# A nanobody against a Bacteroidota HIT family hydrolase

A loop proline, its rigid ring resting against valine and tryptophan side chains of the binder, was the landmark of this site. The target was a HIT family hydrolase (diadenosine tetraphosphate hydrolase) from Bacteroidota, and the binder was a nanobody (VHH).

Target sequence: MSIFTKIINGEIPSYKILEDEKHLAFLDVRPLKEGHVLCVPKKENDYIFDLTDSELSDLMIFSKKVALALKKSISCNRIGVAVVGLEVPHTHVHLVPIDEIADLNFEQKRPEFSQEAFQNTAEKIRQNFDKK

Starting nanobody: EVQLVESGGRLVRTGGSLRLSCAASGFTSRIIANGWFRQAPGKEREVVAAIWKSTGITWHADFVKGRFTISRDNAKNTVYLQMNSLKPEDTAVYYCAALDPGSTGRGELYWGQGTQVTVSS

Co-folded model of the target and the binder:
Amino acid sequence: MSIFTKIINGEIPSYKILEDEKHLAFLDVRPLKEGHVLCVPKKENDYIFDLTDSELSDLMIFSKKVALALKKSISCNRIGVAVVGLEVPHTHVHLVPIDEIADLNFEQKRPEFSQEAFQNTAEKIRQNFDKK
Amino acid sequence: EVQLVESGGRLVRTGGSLRLSCAASGFTSRIIANGWFRQAPGKEREVVAAIWKSTGITWHADFVKGRFTISRDNAKNTVYLQMNSLKPEDTAVYYCAALDPGSTGRGELYWGQGTQVTVSS
């Protein structure tokens, strides 16, 4: 059972952004930038390309919905998208507000945020989905 | 292995304050997060607060927001829960937890033995 499955099950707390039947989005607690979101399938699968075409498509459509809300919520040039998967054996799509390529550098020193800042960011994103 | 020892639980009056401590020992270098959980008689264990070691991000459950504050002293490998404005509903055994991601990111929670907090009217 991965750390992300523990978050899905509520064993580990998270700043949730969006949830549907098959997916969960939440803030990365080791963010590269304010508004760094992880989108995960609830089905525990290590390698993203072991997903079926349907599962992969659904995950990316879910991720797009989150990215659109995120772009409205955080001032940035665009939303960067990455899949790496070496640290947690559970497929996750990184959505990162970026202004330059270096903002997607996973080796950079990570900014720190308070609970209030994270909660405010999560609420801003939640408020920017089309259906409120 | 990681060992966690809670202390500071006691009987306090409604409106009072209390600080819980959780000392960690053993192989603590891999711990990425700490948390406080509580379990009242006849109820399931529930998360109260969490803190992520590398970023210092905190999380507090809504039922304690504004009243409880989790913090960490990295030098002492100690996690604290400052509990203010205590209510009888806060009566529970409080457990410290530590998250070890493991070499594969599978995650393991280590638990202390618990410390009793009782809030009287």
């Amino acid at each position: 059972m991965s750390i992300f499955t523990k978050i899905i099950n509520g064993e580990i707390p998270s700043y949730k952004i969006l949830e549907d039947e098959k997916h969960l989005a939440f803030l990365d607690v080791r963010p590269l930038k304010e508004g760094h979101v992880l989108c995960v399938p609830k089905k525990e699968n290590d390698y993203i390309f072991d997903l079926t075409d349907s599962e992969l498509s659904d995950l990316m459509i879910f991720s797009k919905k989150v990215a659109l809300a995120l772009k409205k919520s955080i001032s940035c040039n665009r939303i960067g998208v990455a899949v790496v998967g070496l640290e947690v054996p559970h497929t996750h799509v990184h959505l990162v507000p970026i202004d330059e390529i270096a903002d997607l550098n996973f080796e950079q020193k990570r900014p720190e945020f308070s609970q209030e800042a994270f909660q405010n960011t999560a609420e801003k994103i939640r408020q920017n989905f089309d259906k409120k | 292995e990681v060992q966690l020892v809670e202390s500071g639980g006691r009987l306090v009056r409604t409106g009072g304050s209390l600080r819980l401590s959780c000392a960690a020992s053993g192989f603590t270098s891999r711990i990425i997060a700490n948390g406080w959980f509580r379990q009242a008689p006849g109820k399931e264990r529930e998360v109260v607060a969490a803190i992520w070691k590398s970023t210092g991000i905190t999380w507090h459950a809504d039922f304690v927001k504004g009243r409880f504050t989790i913090s960490r002293d990295n030098a002492k490998n100690t996690v604290y829960l400052q509990m203010n404005s205590l209510k009888p509903e806060d009566t529970a055994v409080y457990y410290c937890a530590a998250l070890d991601p493991g070499s594969t990111g599978r995650g393991e929670l280590y638990w202390g033995q618990g410390t009793q907090v009782t809030v009287s009217s």

All target–binder structures were modeled, and the outcomes drawn from them are predictions rather than measurements. Numbering runs sequentially along each chain, not by an antibody scheme. Mutations were always in the binder, and each variant was compared with the parent sequence, meaning the best design up to that point.

## CDR2 at target V29, and CDR3 at target P89

I57M replaced a CDR2 isoleucine that lay against target V29 and F118. The variant was far less likely to bind, by the model. No reliable pose emerged, so any reason is an inference: flexible methionine may fill this space less well than compact, branched isoleucine.

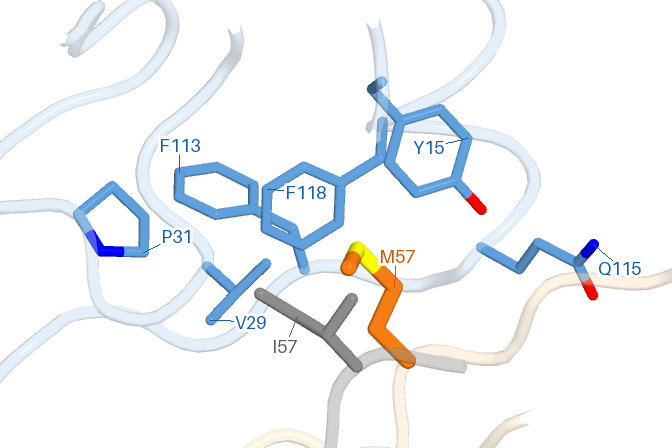
I57M near target Y15, V29 and F118, with the old side chain in gray, the new one in orange and target residues in blue. In every panel, a dashed line is a polar contact in that particular model; the text follows the consensus of the predictions, so the two can differ.

W52A removed the CDR2 tryptophan ring that rested on target V29. This was predicted to be very harmful, and the nanobody could not be placed with confidence. A methyl group probably left bare the nonpolar surface that the ring had covered.

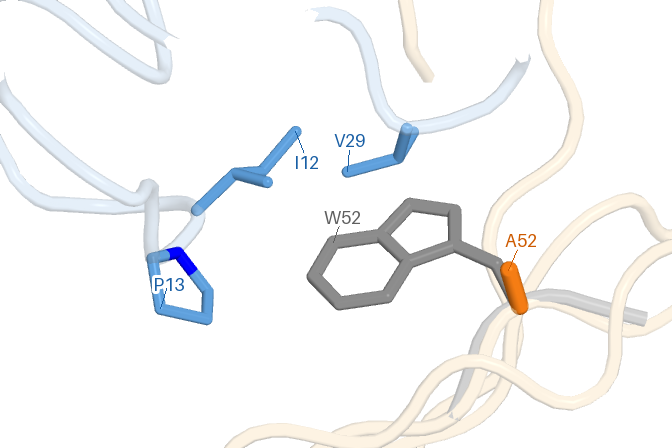
W52A overlaid on the parent's pose, with target I12, P13 and V29.

In CDR3, T104F put a phenyl ring where threonine only grazed target P89. The mutation was predicted to be harmful. The resulting complex was uncertain, perhaps because this edge of the interface had little room for a ring.

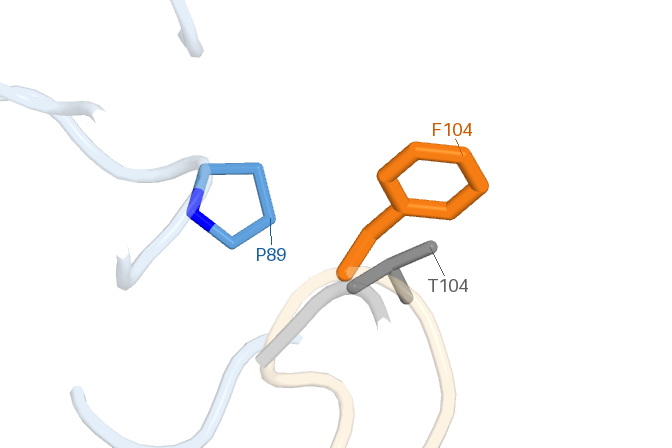
T104F beside target P89.

W52Y exchanged the tryptophan on target V29 for a smaller aromatic residue. By the model, binding became much less likely, with no dependable pose. Aromatic character alone was apparently insufficient, which suggests that the size and shape of tryptophan's double ring mattered.

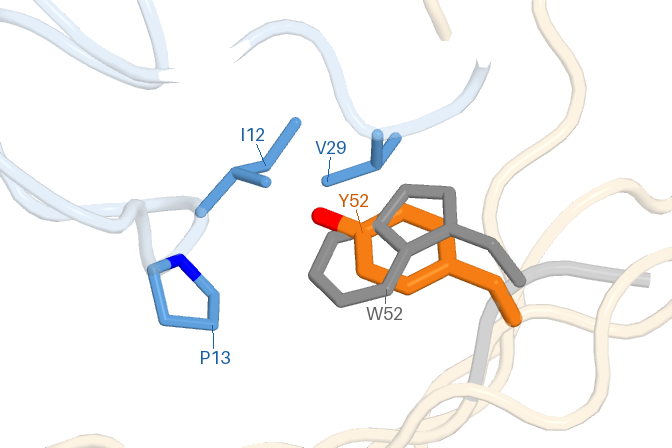
W52Y with target I12, P13 and V29.

I57W enlarged the side chain that touched target V29 and F118. It was predicted to be strongly harmful and gave no trustworthy complex. Taken with the methionine result, this hinted at a close fit around isoleucine's shape, which other hydrophobic residues could not simply take over.

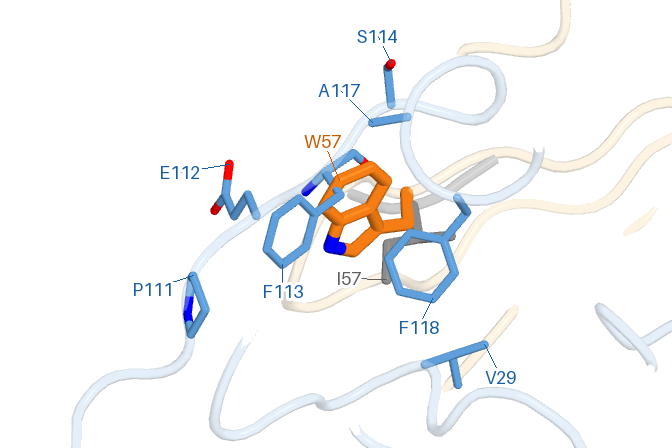
I57W overlaid on the parent's pose, near target V29, F113 and F118.

## CDR2 beside target Y15 and Q115

T58Y changed a threonine whose backbone hydrogen-bonded to target Y15. This variant was far more likely to bind, by the model, and became the parent sequence. Y58 kept that bond, added a backbone hydrogen bond to target Q115 and lay against the glutamine, while binder I57 lost its contact with target V29. The broad ring may have helped seat CDR2 against the helix carrying Q115.

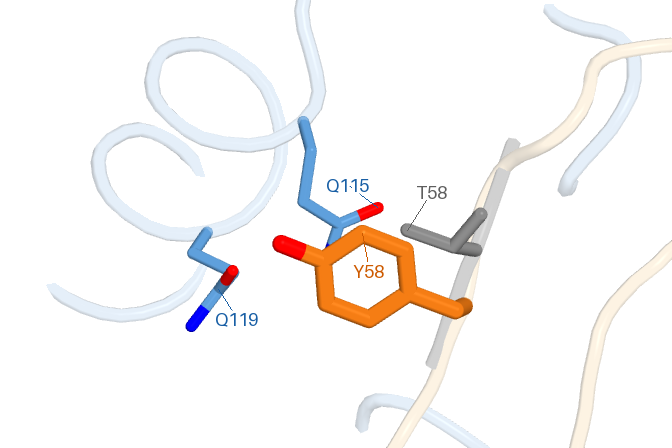
T58Y with target Q115 and Q119.

## Along the CDR3 and CDR2 contact surfaces

With Y58 in place, T104F replaced a threonine that now brushed target E87 and P89. The prediction was very harmful, and no pose was convincing. As in the starting background, the ring may have crowded the target loop or disturbed the shape of CDR3.

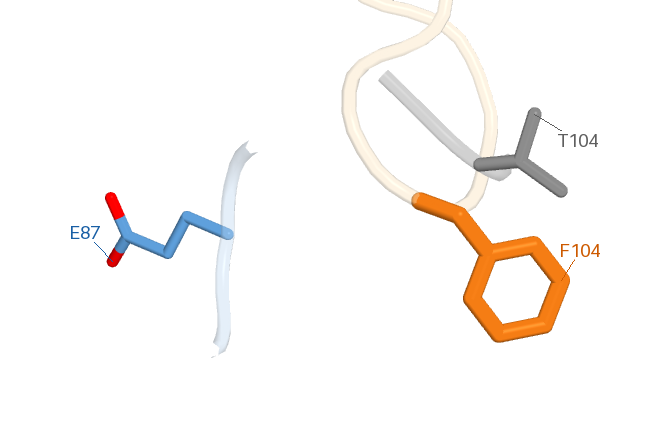
T104F beside target E87.

Y58R substituted arginine for the tyrosine that leaned on target Q115 and bonded through its backbone to target Y15 and Q115. The variant was less likely to bind, by the model. Arginine retained the Y15 bond and still touched Q115, but lost the hydrogen bond to it. A flexible, charged chain may have supported this arrangement less well.

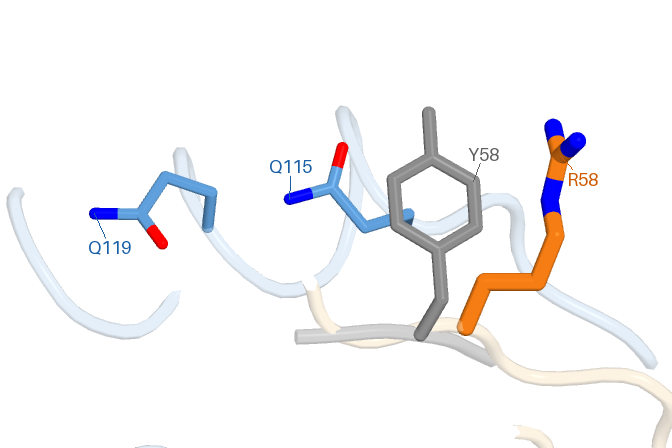
Y58R with target Q115 and Q119.

G107R added a long side chain to a CDR3 glycine in faint contact with target M1, I3 and K6. It was predicted to be highly harmful, leaving the binding mode unresolved. Crowding, repulsion from the target lysine and loss of glycine's backbone freedom were all plausible causes.

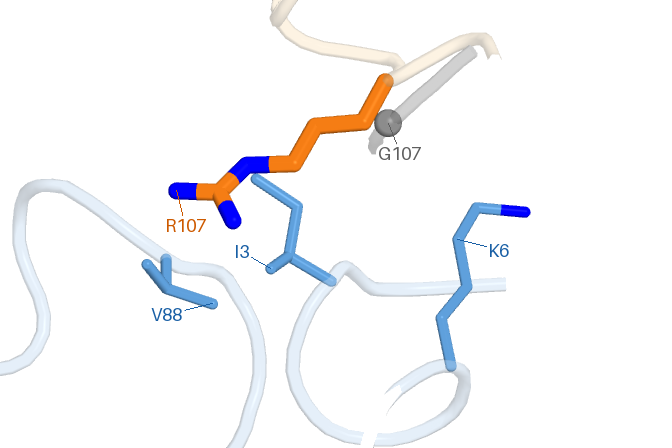
G107R overlaid on the parent's pose, with target I3, K6 and V88.

T55V altered a CDR2 threonine that hydrogen-bonded to the backbone of target V29 and rested against target R30. The model rated binding far less likely and settled on no clear pose. Valine has nearly threonine's shape but a methyl in place of the hydroxyl, so the missing hydrogen bond was the likeliest cause.

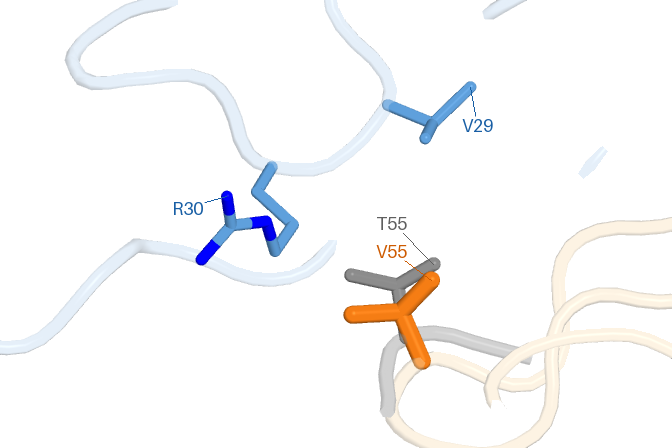
T55V with target V29 and R30.

W52V put a small, branched residue in place of the tryptophan, which in this parent touched target P13 as well as V29. The change was predicted to be very harmful, and the complex was again uncertain. Like alanine and tyrosine, valine probably could not cover the surface that tryptophan spanned.

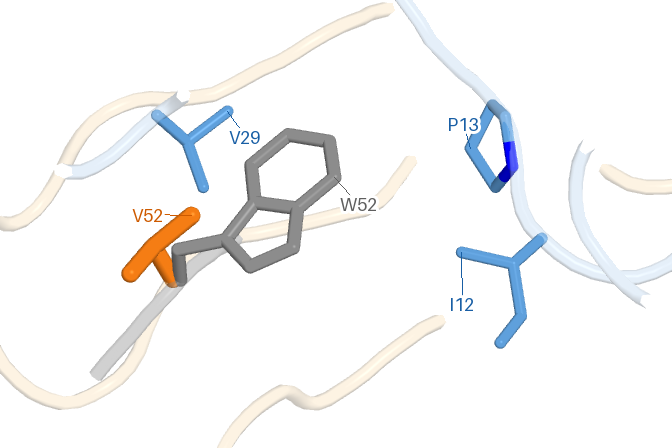
W52V overlaid on the parent's pose, with target I12, P13 and V29.

Y58H placed a smaller, more polar ring at the position that contacted target Y15 and Q115. By the model, this variant was much less likely to bind. There was no reliable pose to inspect, but histidine may have lacked the breadth that tyrosine presented to the glutamine.

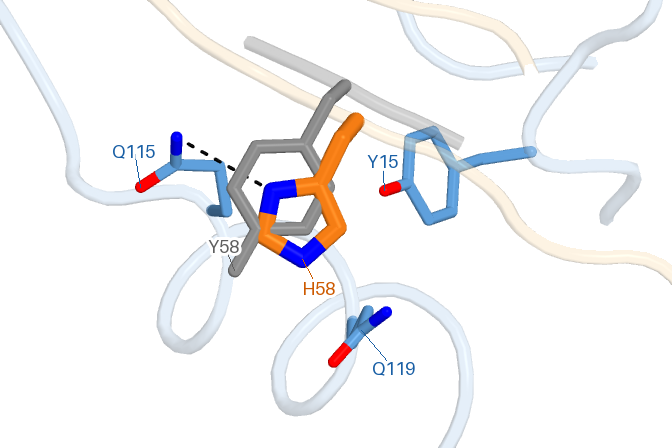
Y58H with target Y15, Q115 and Q119.

## CDR2 at target R30, P13 and Q115

S54D introduced a negative charge where serine lay just within reach of target R30. It was predicted to be helpful and joined Y58 in the parent sequence. The aspartate also made only glancing contact with R30 in this model. Opposite charges attract without tight packing, however, which could account for the gain.

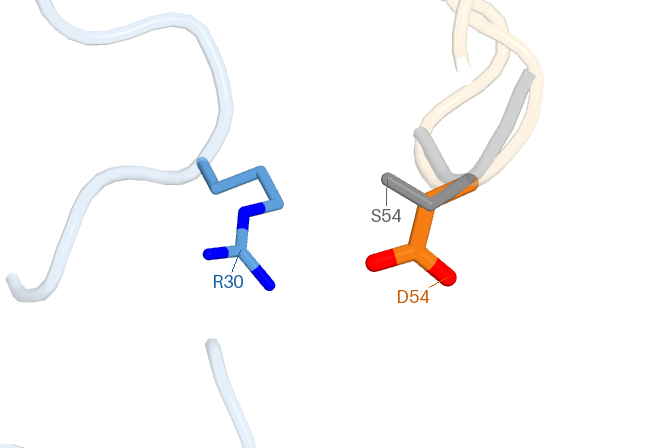
S54D beside target R30.

A50F enlarged an alanine that sat against target P13. The variant was more likely to bind, by the model, so F50 was carried forward with D54 and Y58. The ring kept the proline contact and also reached target I12, probably filling nonpolar space that alanine had left open.

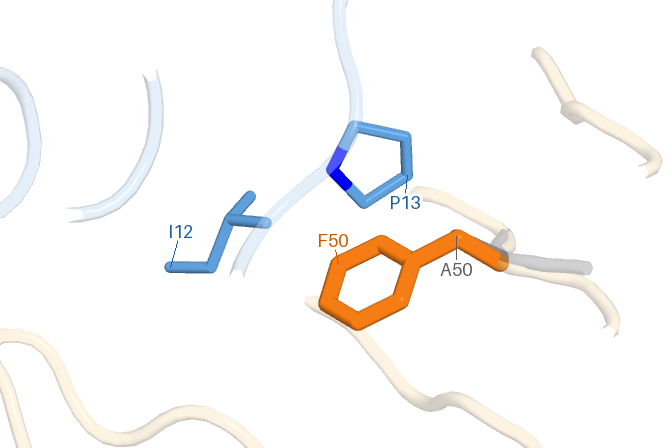
A50F with target I12 and P13.

Y58T restored the starting threonine in place of the tyrosine contacting target Y15 and Q115. In this background, the reversal was predicted to be harmful. Threonine kept the Y15 bond and still touched Q115, but hydrogen-bonded to the latter through its side chain instead of its backbone. Binder L109 also lost contact with target E11, suggesting that the smaller residue let the nanobody sit differently.

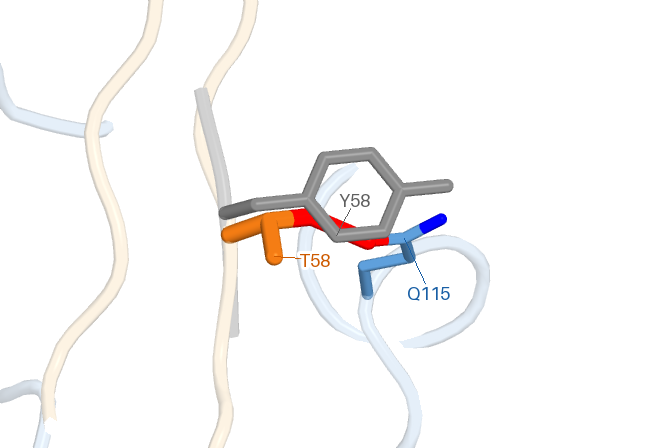
Y58T beside target Q115.

Y58L exchanged the same tyrosine, lying against target Q115, for a nonaromatic hydrophobic residue. Binding was less likely, by the model. Yet leucine preserved the backbone bonds to target Y15 and Q115 as well as the packing, and binder I57 regained target V29. The contacts therefore did not explain the loss.

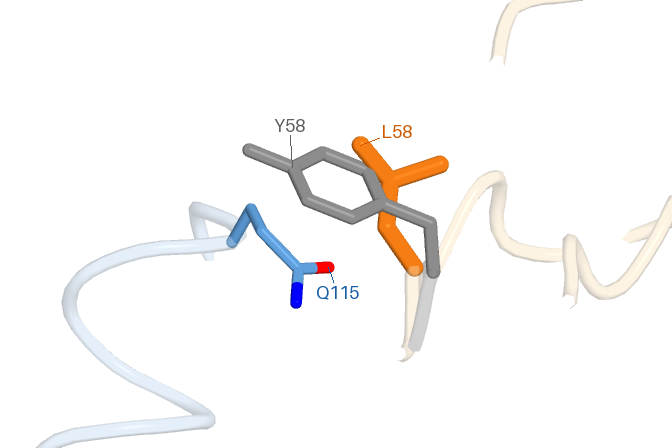
Y58L beside target Q115.

## CDR3 at target E44 and the N-terminus

R106K changed an arginine that formed a salt bridge with target E44 and rested on target P89. The mutation was predicted to be harmless but brought no clear gain, so the parent kept arginine. Lysine stayed against P89 and made a backbone-to-backbone hydrogen bond with target I3, without the salt bridge. That particular bridge seemed dispensable, at least while the side chain remained long and positive.

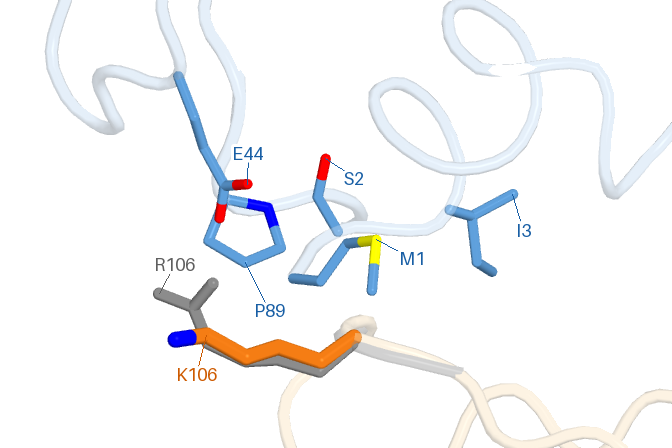
R106K with target I3, E44 and P89.

R106F swapped the arginine contacting target E44 and P89 for an uncharged ring. This was predicted to be very harmful. Phenylalanine lay against target M1, S2 and P89, but the salt bridge was gone and binder L109 no longer touched target E11. The added packing apparently could not replace a flexible, positive side chain near the glutamate.

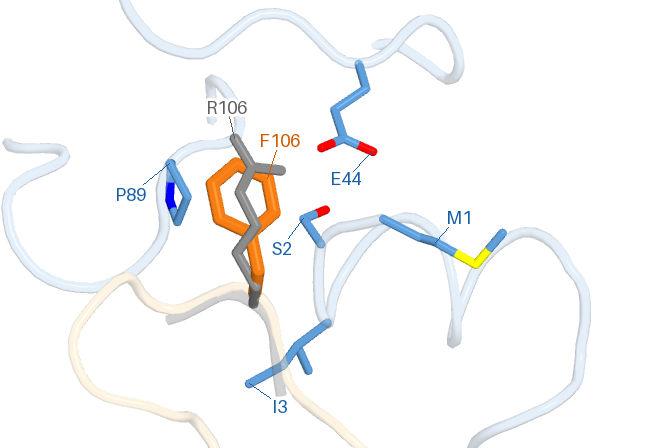
R106F with target M1, S2, E44 and P89.

## The whole interface

The best design of the series carried A50F/S54D/T58Y and was far more likely to bind than the starting nanobody, by the model. Its interface was predicted with confidence, and in this complex binder D54 formed a salt bridge with target R30.

Final nanobody: EVQLVESGGRLVRTGGSLRLSCAASGFTSRIIANGWFRQAPGKEREVVAFIWKDTGIYWHADFVKGRFTISRDNAKNTVYLQMNSLKPEDTAVYYCAALDPGSTGRGELYWGQGTQVTVSS

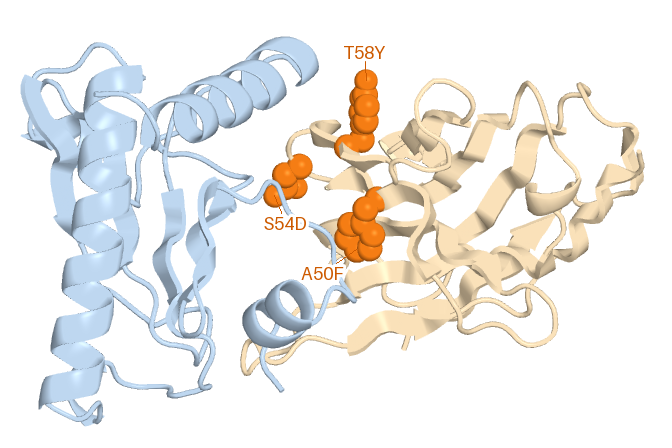
The final complex, with the target in pale blue, the binder in pale orange and the side chains changed by A50F/S54D/T58Y as orange spheres.

Against this target, the predictions favored an interface carried mainly by CDR2. Large aromatic residues, binder F50 and W52, suited the nonpolar patch of target I12, P13 and V29. Binder V47, W59 and L99 also touched that patch, but were never varied. Beside target V29 and R30, the preferred binder residues were a hydroxyl-bearing threonine at 55 and an acidic aspartate at 54. Toward the target helix, isoleucine at 57 fitted F118, and tyrosine at 58 outranked every alternative tried against Q115. In CDR3, position 106 did best with a positive side chain, either arginine or lysine.

The predictions argued against shrinking binder W52, removing the hydroxyl of T55, replacing I57 with methionine or tryptophan, and putting phenylalanine at 104 or 106 or arginine at 107. Added bulk was favored only in particular places: at 50, facing the target's proline loop, and at 58, facing its Q115.